# Substitutions in a nanobody against an Acinetobacter NlpE domain

The target was the NlpE C-terminal OB domain-containing protein from Acinetobacter.

Target sequence: MMDTPDTANALDWVGTYQGVLPCHDCSGIDTELELTLDHHFVLKQKILGKSNNNYVNEVKGSFQFLNGSDQMIQLDSSGDSRIYYIGAQFIEMRGDKGQVLDQPESNFKLTKSLE

Starting nanobody, numbered sequentially along the chain: QVQLVESGGGLVQAGDSLRLSCAASGRTESTYSMAWFRQAPGKEREFVAAIQLYSGSTYYADSVRGRFTISKDNAKNTVNLRMNSLKSEDTAIYYCAAPFIAFSEGVPSREAIVYWGQGTQVTVSS

The predicted pose of the binder on its target:
Amino acid sequence: MMDTPDTANALDWVGTYQGVLPCHDCSGIDTELELTLDHHFVLKQKILGKSNNNYVNEVKGSFQFLNGSDQMIQLDSSGDSRIYYIGAQFIEMRGDKGQVLDQPESNFKLTKSLE
Amino acid sequence: QVQLVESGGGLVQAGDSLRLSCAASGRTESTYSMAWFRQAPGKEREFVAAIQLYSGSTYYADSVRGRFTISKDNAKNTVNLRMNSLKSEDTAIYYCAAPFIAFSEGVPSREAIVYWGQGTQVTVSS
């Protein structure tokens, strides 16, 4: 049975995404974003490379697909209303109009991990 | 890199109003919220107000609620703090701040702040 686009898209995006996002005065923000089928998220963030800094933050909430898109999601206020683009095996943090944020490459992508 | 520059500080009398502005420049790609902190002499920086830049949701410390208003000016790419009914205890250096990590309950931890401005002095005389 061939999956419909909606069903295939749901199965493709469910999972955990990991990456290190840019940080001006640290080595990076180790970021893990989990998306679940019921449209909830868990976002974990760890500041890397600051002396004596082990700050770890976890927030949970829901997300919604933005109008007219099956590849753009927005977290609720628990996630600062952050917008992500869902690609093949990655997601990418975006600006408030869905615009690409990266400077010369890729710093805002989180790669899907674990089956 | 993000540069945050505050302006609008000065010497005013108790009861006066004052408007601070924070201009953000450089790489702002991870800045989803902005906050104001202040530091009185001999004390640690304390939270004043925060705004989630895309939702517009605002949060205030109890000591300033009802007197201070944080807002975003998209045309100028600034975040403003309007301070009404100023008191002598509002005397402090006011810092614009940008937390990188998300916060869910309105008051960002000082440890979550990645970018700080240089500060602007506000002095309220009696």

All structures and effects on binding were computational predictions, not measurements.

Design 1. The first substitutions in the binder were tyrosine 32 to isoleucine in CDR1, with phenylalanine 100 to isoleucine and serine 104 to leucine in CDR3. The starting nanobody had no reliable placement on the target, so its contacts were unknown. The design was inferior by the score, and the start remained the running best. Its placement was also uncertain, leaving no structural explanation.

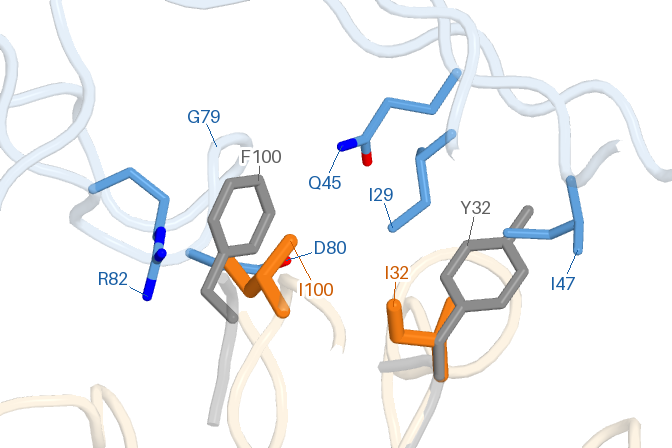
Tyrosine 32 and phenylalanine 100 to isoleucine, with the old binder overlaid on the new pose, old side chains gray, new ones orange, and target residues including Ile29, Asp80 and Arg82 blue. The close-ups each come from a single predicted structure, whose polar contacts are dashed; the text goes by what most predictions agree on, which may be fewer bonds.

Design 2. Again without known contacts to start from, this design changed glutamine 52 to lysine in CDR2, and valine 107 and valine 114 to serine in CDR3. It was predicted to bind far better and became the running best. In a now well-defined complex, Lys52 packed against target Asp80, formed a salt bridge with it and hydrogen-bonded to the backbone of target Ser77. Ser114 bonded through its backbone to target His24, while Ser107 made no consistent contact. The charge pair plausibly anchored CDR2, although its effect was not isolated.

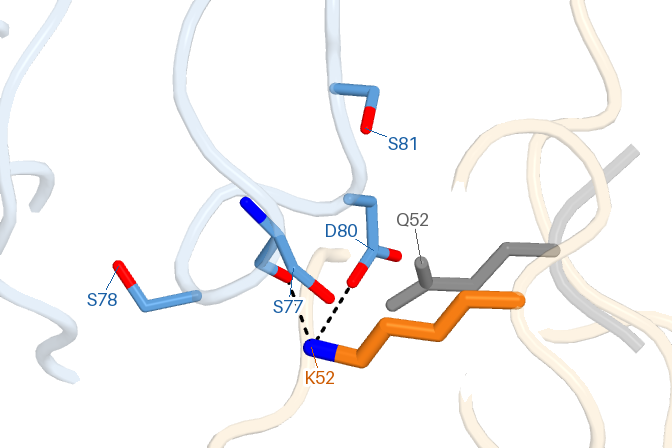
Glutamine 52 to lysine, beside target Ser77, Ser78, Asp80 and Ser81.

Design 3. Serine 55 went to threonine in CDR2, and phenylalanine 100 and isoleucine 113 to leucine in CDR3. Ser55 had hydrogen-bonded to target Ser77, Phe100 had rested on target Cys23 and Ile29, and the Ile113 backbone had bonded to target Lys50. The result was far inferior by the score. The leucines kept the Ile29 and Lys50 contacts, but Thr55 lost its partner and binder Lys52 no longer packed against target Asp80. Threonine's extra methyl may have unsettled a closely fitted CDR2.

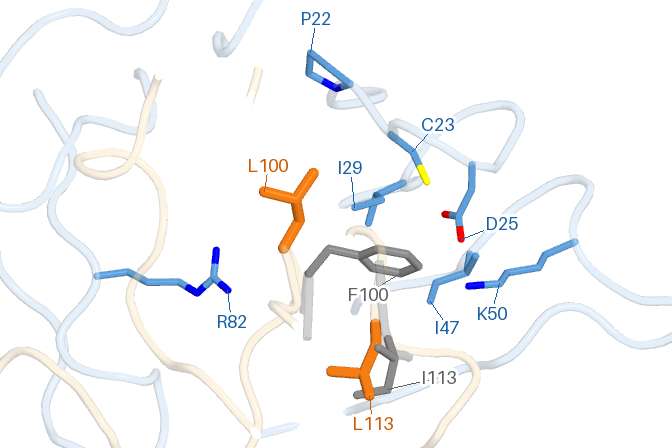
Phenylalanine 100 and isoleucine 113 to leucine, with target Cys23, Ile29, Lys50 and Arg82.

Design 4. Glutamate 29 to glutamine, in CDR1, accompanied serine 55 to asparagine. Glu29 had shared a backbone hydrogen bond with target Asp96 and lain against target Gln99 and Leu101; Ser55 had bonded to target Ser77. Predicted binding was far worse. Gln29 only grazed Leu101, Asn55 scarcely reached Ser77, and binder Lys52 again lost its packing. This repetition suggested that position 55 needed a small hydroxyl side chain.

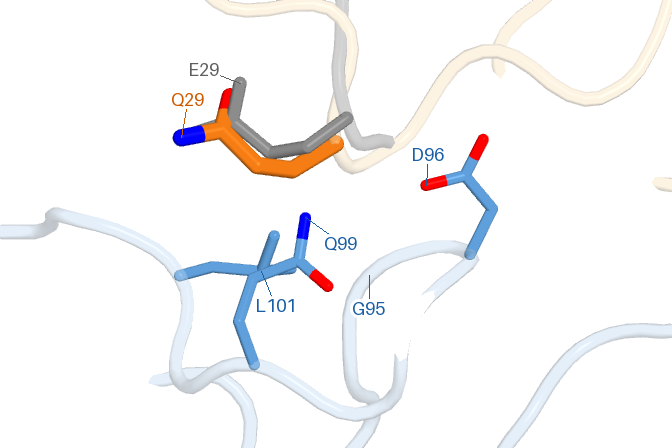
Glutamate 29 to glutamine, near target Asp96, Gln99 and Leu101.

Design 5. The substitutions were serine 33 to histidine in CDR1 and serine 109 to tyrosine in CDR3. Ser33 had brushed target Asp80, and Ser109 had sat against target Tyr55. The pair proved inferior by the score. His33 gained packing and a hydrogen bond with Asp80, but Tyr109 and binder Glu111 both came away from Tyr55. That loss may have outweighed the gain.

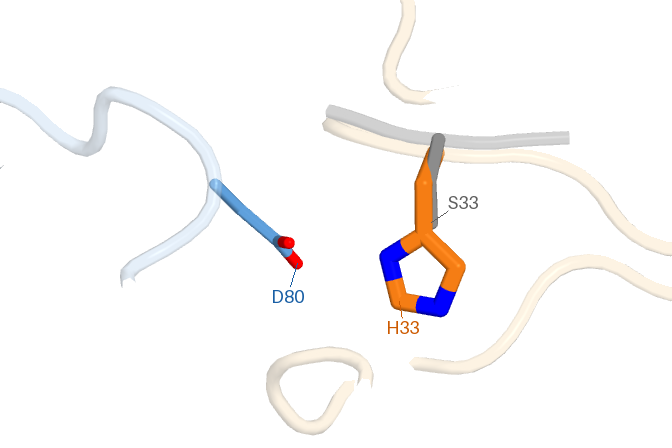
Serine 33 to histidine, next to target Asp80.

Design 6. This design changed serine 30 to asparagine in CDR1 and tyrosine 54 to arginine in CDR2. Ser30 had contacted target Leu101, and Tyr54 target Gln74 and Ser81. Predicted binding was about the same, and neither substitution was kept. Asn30 held its contact and Arg54 lay against target Ser81 and Asp96, while binder Tyr32 lost its packing on both, perhaps an even exchange.

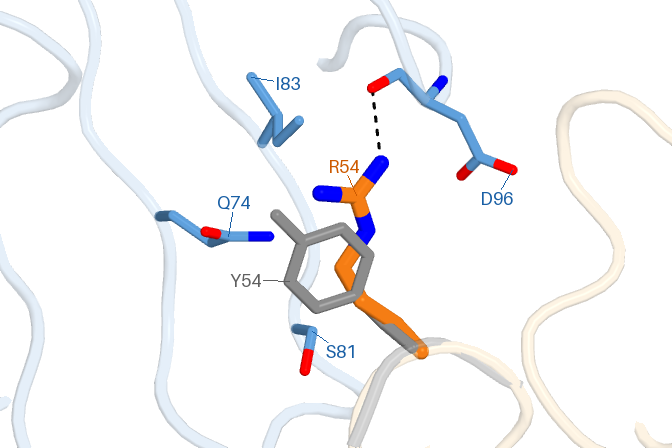
Tyrosine 54 to arginine, among target Gln74, Ser81, Ile83 and Asp96.

Design 7. Tyrosine 32 to phenylalanine came with phenylalanine 100 to aspartate. Tyr32 had packed against target Asp80, Ser81, Arg82 and Asp96 and hydrogen-bonded to nearby target backbone; Phe100 had covered target Cys23 and Ile29. Superior by the score, this became the running best. Phe32 retained most of the packing, so the hydroxyl appeared dispensable. Asp100 bonded to the backbone of target His24 and, through its own backbone, to target Arg82. These bonds may have compensated for its closeness to the like-charged target Asp25, but either substitution could have driven the gain.

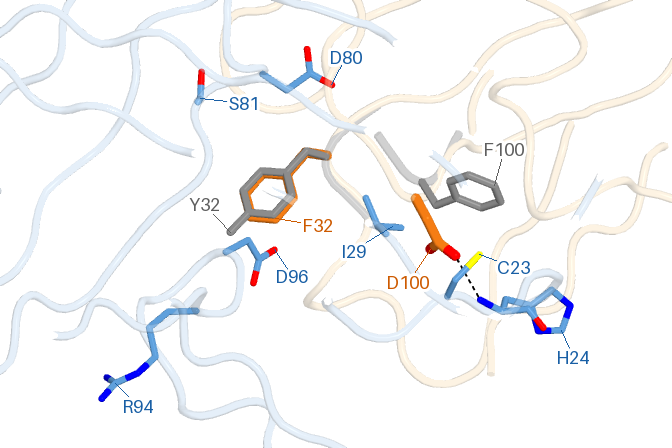
Tyrosine 32 to phenylalanine and phenylalanine 100 to aspartate, with target His24, Ile29, Ser81 and Asp96.

Design 8. Lysine 52 went to glutamine and serine 57 to asparagine in CDR2, and glutamate 105 to leucine in CDR3. Lys52 had paired with target Asp80, Ser57 had bonded to target Ser77, and Glu105 had no regular partner. The design was predicted to bind far worse. Gln52 still hydrogen-bonded to Asp80 and Leu105 reached target Tyr55 and Asn57, but the nanobody shifted, and binder positions 55 and 57 lost their bonds to Ser77. A neutral amide was probably a poor replacement for the salt bridge.

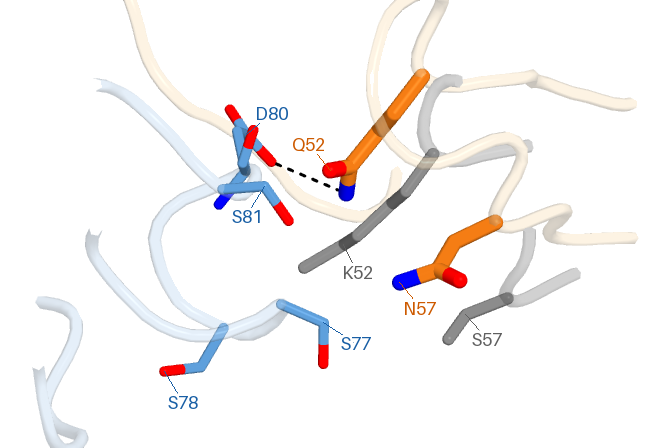
Lysine 52 to glutamine and serine 57 to asparagine, facing target Ser77 and Asp80.

Design 9. Here the substitutions were phenylalanine 32 to tryptophan, glutamate 105 to glycine and serine 109 to asparagine. Phe32 had touched target Ser81, Arg82 and Asp96, Glu105 nothing consistently, and Ser109 target Tyr55. By the score, the combination was inferior. Gly105 stayed free and Asn109 kept its contact, but Trp32 now lay against target Leu43, Gly79, Asp80 and Arg82. Binder Glu29, Ser30 and Ser55 lost contacts, possibly because the larger ring displaced the surrounding loops.

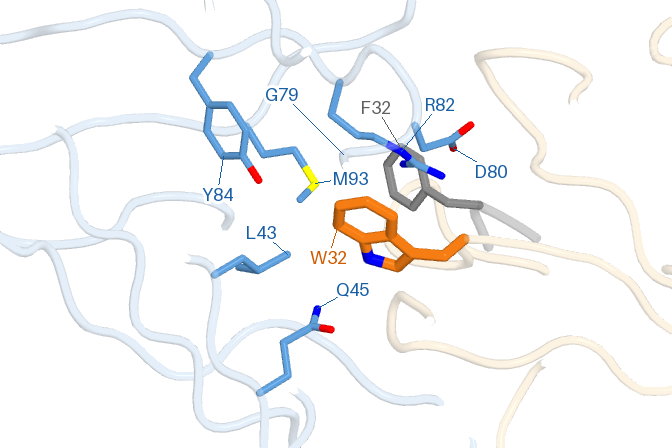
Phenylalanine 32 to tryptophan, with the old binder overlaid on the new pose, near target Leu43, Gly79, Asp80 and Arg82.

Design 10. This design combined lysine 52 to leucine with aspartate 100 to glutamine, glutamate 111 to tyrosine and isoleucine 113 to arginine. Lys52 had engaged target Ser77 and Asp80, and Asp100 target His24 and Arg82. The other two had made backbone bonds to target Lys50, with Glu111 also touching target Tyr55. It was far inferior by the score. No dependable complex emerged, so the missing lysine charge was only one suspect.

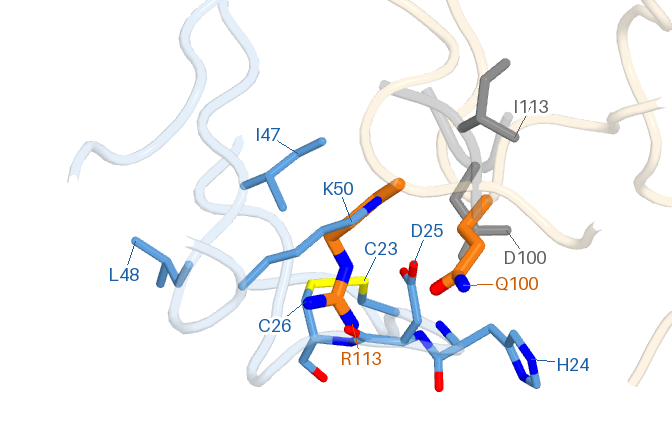
Aspartate 100 to glutamine and isoleucine 113 to arginine, overlaid on the earlier pose beside target His24, Asp25 and Lys50.

Design 11. Glutamate 29 and isoleucine 113 were both changed to phenylalanine. Glu29 had contacted target Asp96 and Leu101, and the Ile113 backbone target Lys50. The design was roughly level by the score, and the running best stood. Phe29 had no lasting contact, suggesting that those of Glu29 were expendable or offset elsewhere. Phe113 kept the backbone bond, which requires no particular side chain.

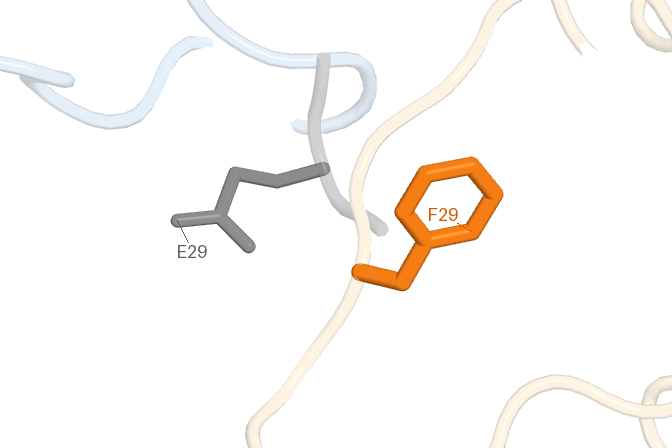
Glutamate 29 to phenylalanine, with the old binder overlaid on the new pose and no target residue near enough to draw.

Design 12. In CDR3, alanine 102 went to leucine and serine 114 to aspartate. Ala102 had fitted against target Gly79 and Asp80, with a backbone bond to target Gln45; in the running best, Ser114 hydrogen-bonded to target Asp25. Binding was predicted to be far worse. Leu102 reached target Leu43 and Val59, and Asp114 formed a salt bridge with target Lys50, but the nanobody moved and CDR1 lost several of its earlier contacts. Crowding by leucine or repulsion from Asp25 could have caused the move.

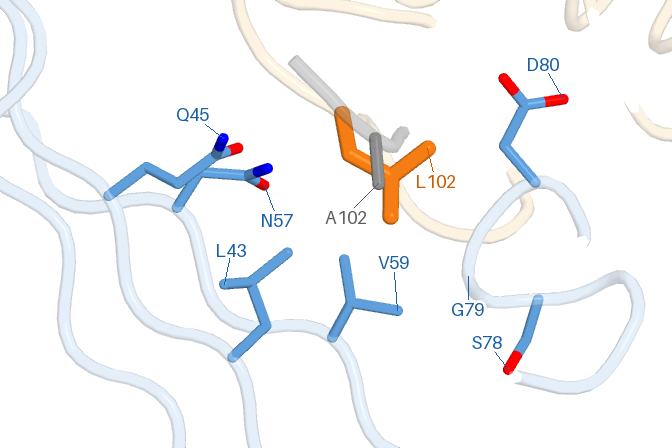
Alanine 102 to leucine, among target Leu43, Gln45, Val59 and Gly79.

Design 13. Arginine 27 to lysine, in CDR1, was paired with serine 114 to tyrosine. Arg27 had only skimmed target Gln103, whereas Ser114 had bonded to target Asp25. This design was predicted to bind worse. Lys27 found no stable partner, and Tyr114 made just a backbone bond to target His24. Losing the Asp25 bond seemed the likelier cost.

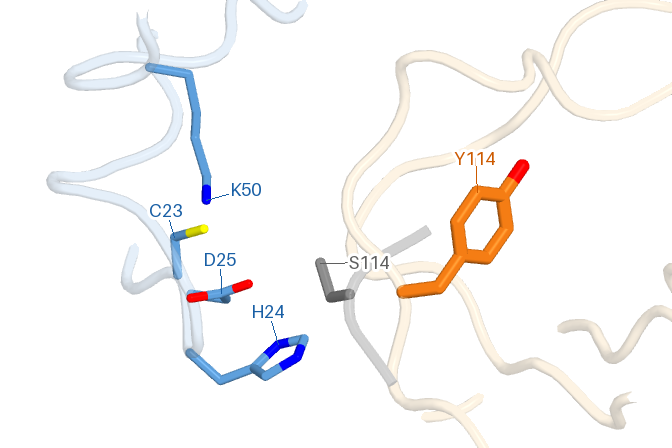
Serine 114 to tyrosine, near target His24, Asp25 and Lys50.

Design 14. The substitutions were glutamate 29 to phenylalanine, lysine 52 to glutamine, glutamate 105 to leucine and serine 114 to valine. Glu29 had contacted target Asp96 and Leu101, Lys52 target Ser77 and Asp80, and Ser114 target Asp25; Glu105 had been free. The design came out far inferior by the score and could not be placed reliably. Positions 52 and 114 had reverted to their starting residues, which probably undid the gain of design 2.

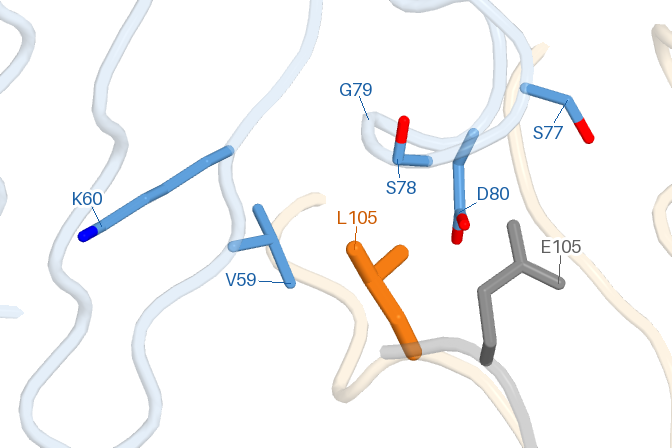
Glutamate 105 to leucine, overlaid on the earlier pose near target Val59, Lys60, Ser78 and Asp80.

Design 15. Within CDR3, isoleucine 101 went to valine, phenylalanine 103 to leucine, serine 109 to proline and isoleucine 113 to phenylalanine. Ile101 had packed against target Ile29, Gln45, Ile47, Tyr55 and Asn57, while Phe103 made only glancing contacts, including target Asp80. Ser109 had touched target Tyr55, and the Ile113 backbone target Lys50. Predicted to bind better, this became the running best. Val101 kept all that packing except Asn57, Leu103 gained a backbone bond to Asp80, and Pro109 and Phe113 preserved their predecessors' contacts. Smaller side chains and a stiffening proline may have helped seat the loop, though no substitution could be credited alone.

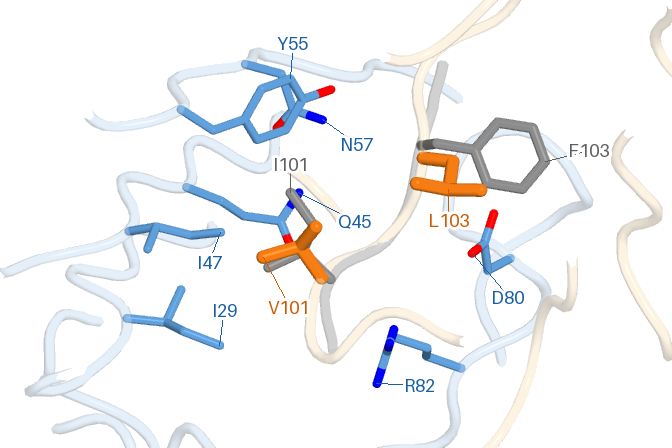
Isoleucine 101 to valine and phenylalanine 103 to leucine, with target Ile29, Ile47, Tyr55 and Asp80.

Design 15 was the best overall and was predicted to bind far better than the start, with a confidently modelled interface. It carried the substitutions of designs 2 and 7 along with its own.

Final sequence: QVQLVESGGGLVQAGDSLRLSCAASGRTESTFSMAWFRQAPGKEREFVAAIKLYSGSTYYADSVRGRFTISKDNAKNTVNLRMNSLKSEDTAIYYCAAPDVALSEGSPPREAFSYWGQGTQVTVSS

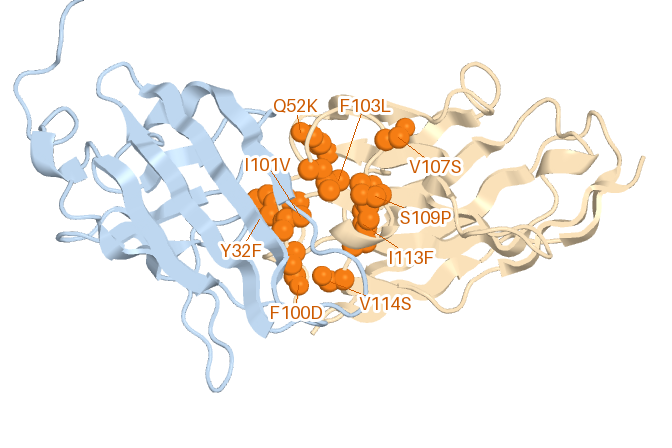
The final complex, with the target pale blue, the binder pale orange and side chains differing from the start as orange spheres.

The predictions favored a binder that gripped the target loop from Ser77 to Arg82. In CDR2, that meant a positive Lys52 against target Asp80, with small hydroxyl residues at 55 and 57 bonding to target Ser77. In CDR1, a phenyl ring at 32 sufficed to pack between that loop and target Asp96. CDR3 contributed backbone hydrogen bonds and compact side chains: a polar Asp100 by target His24, an aliphatic Val101 on target Ile29 and Ile47, a small Ala102 over target Gly79, Pro109 on target Tyr55, and the Ser114 hydroxyl at target Asp25. Binder positions 29, 30, 54 and 113 appeared more tolerant.

Because substitutions always came in groups, these preferences remained inferences. The predictions went against designs that removed the charge at binder position 52, replaced the serines at 55 or 114, or added bulk at 32, 33 or 102, even when the larger residue made new contacts of its own.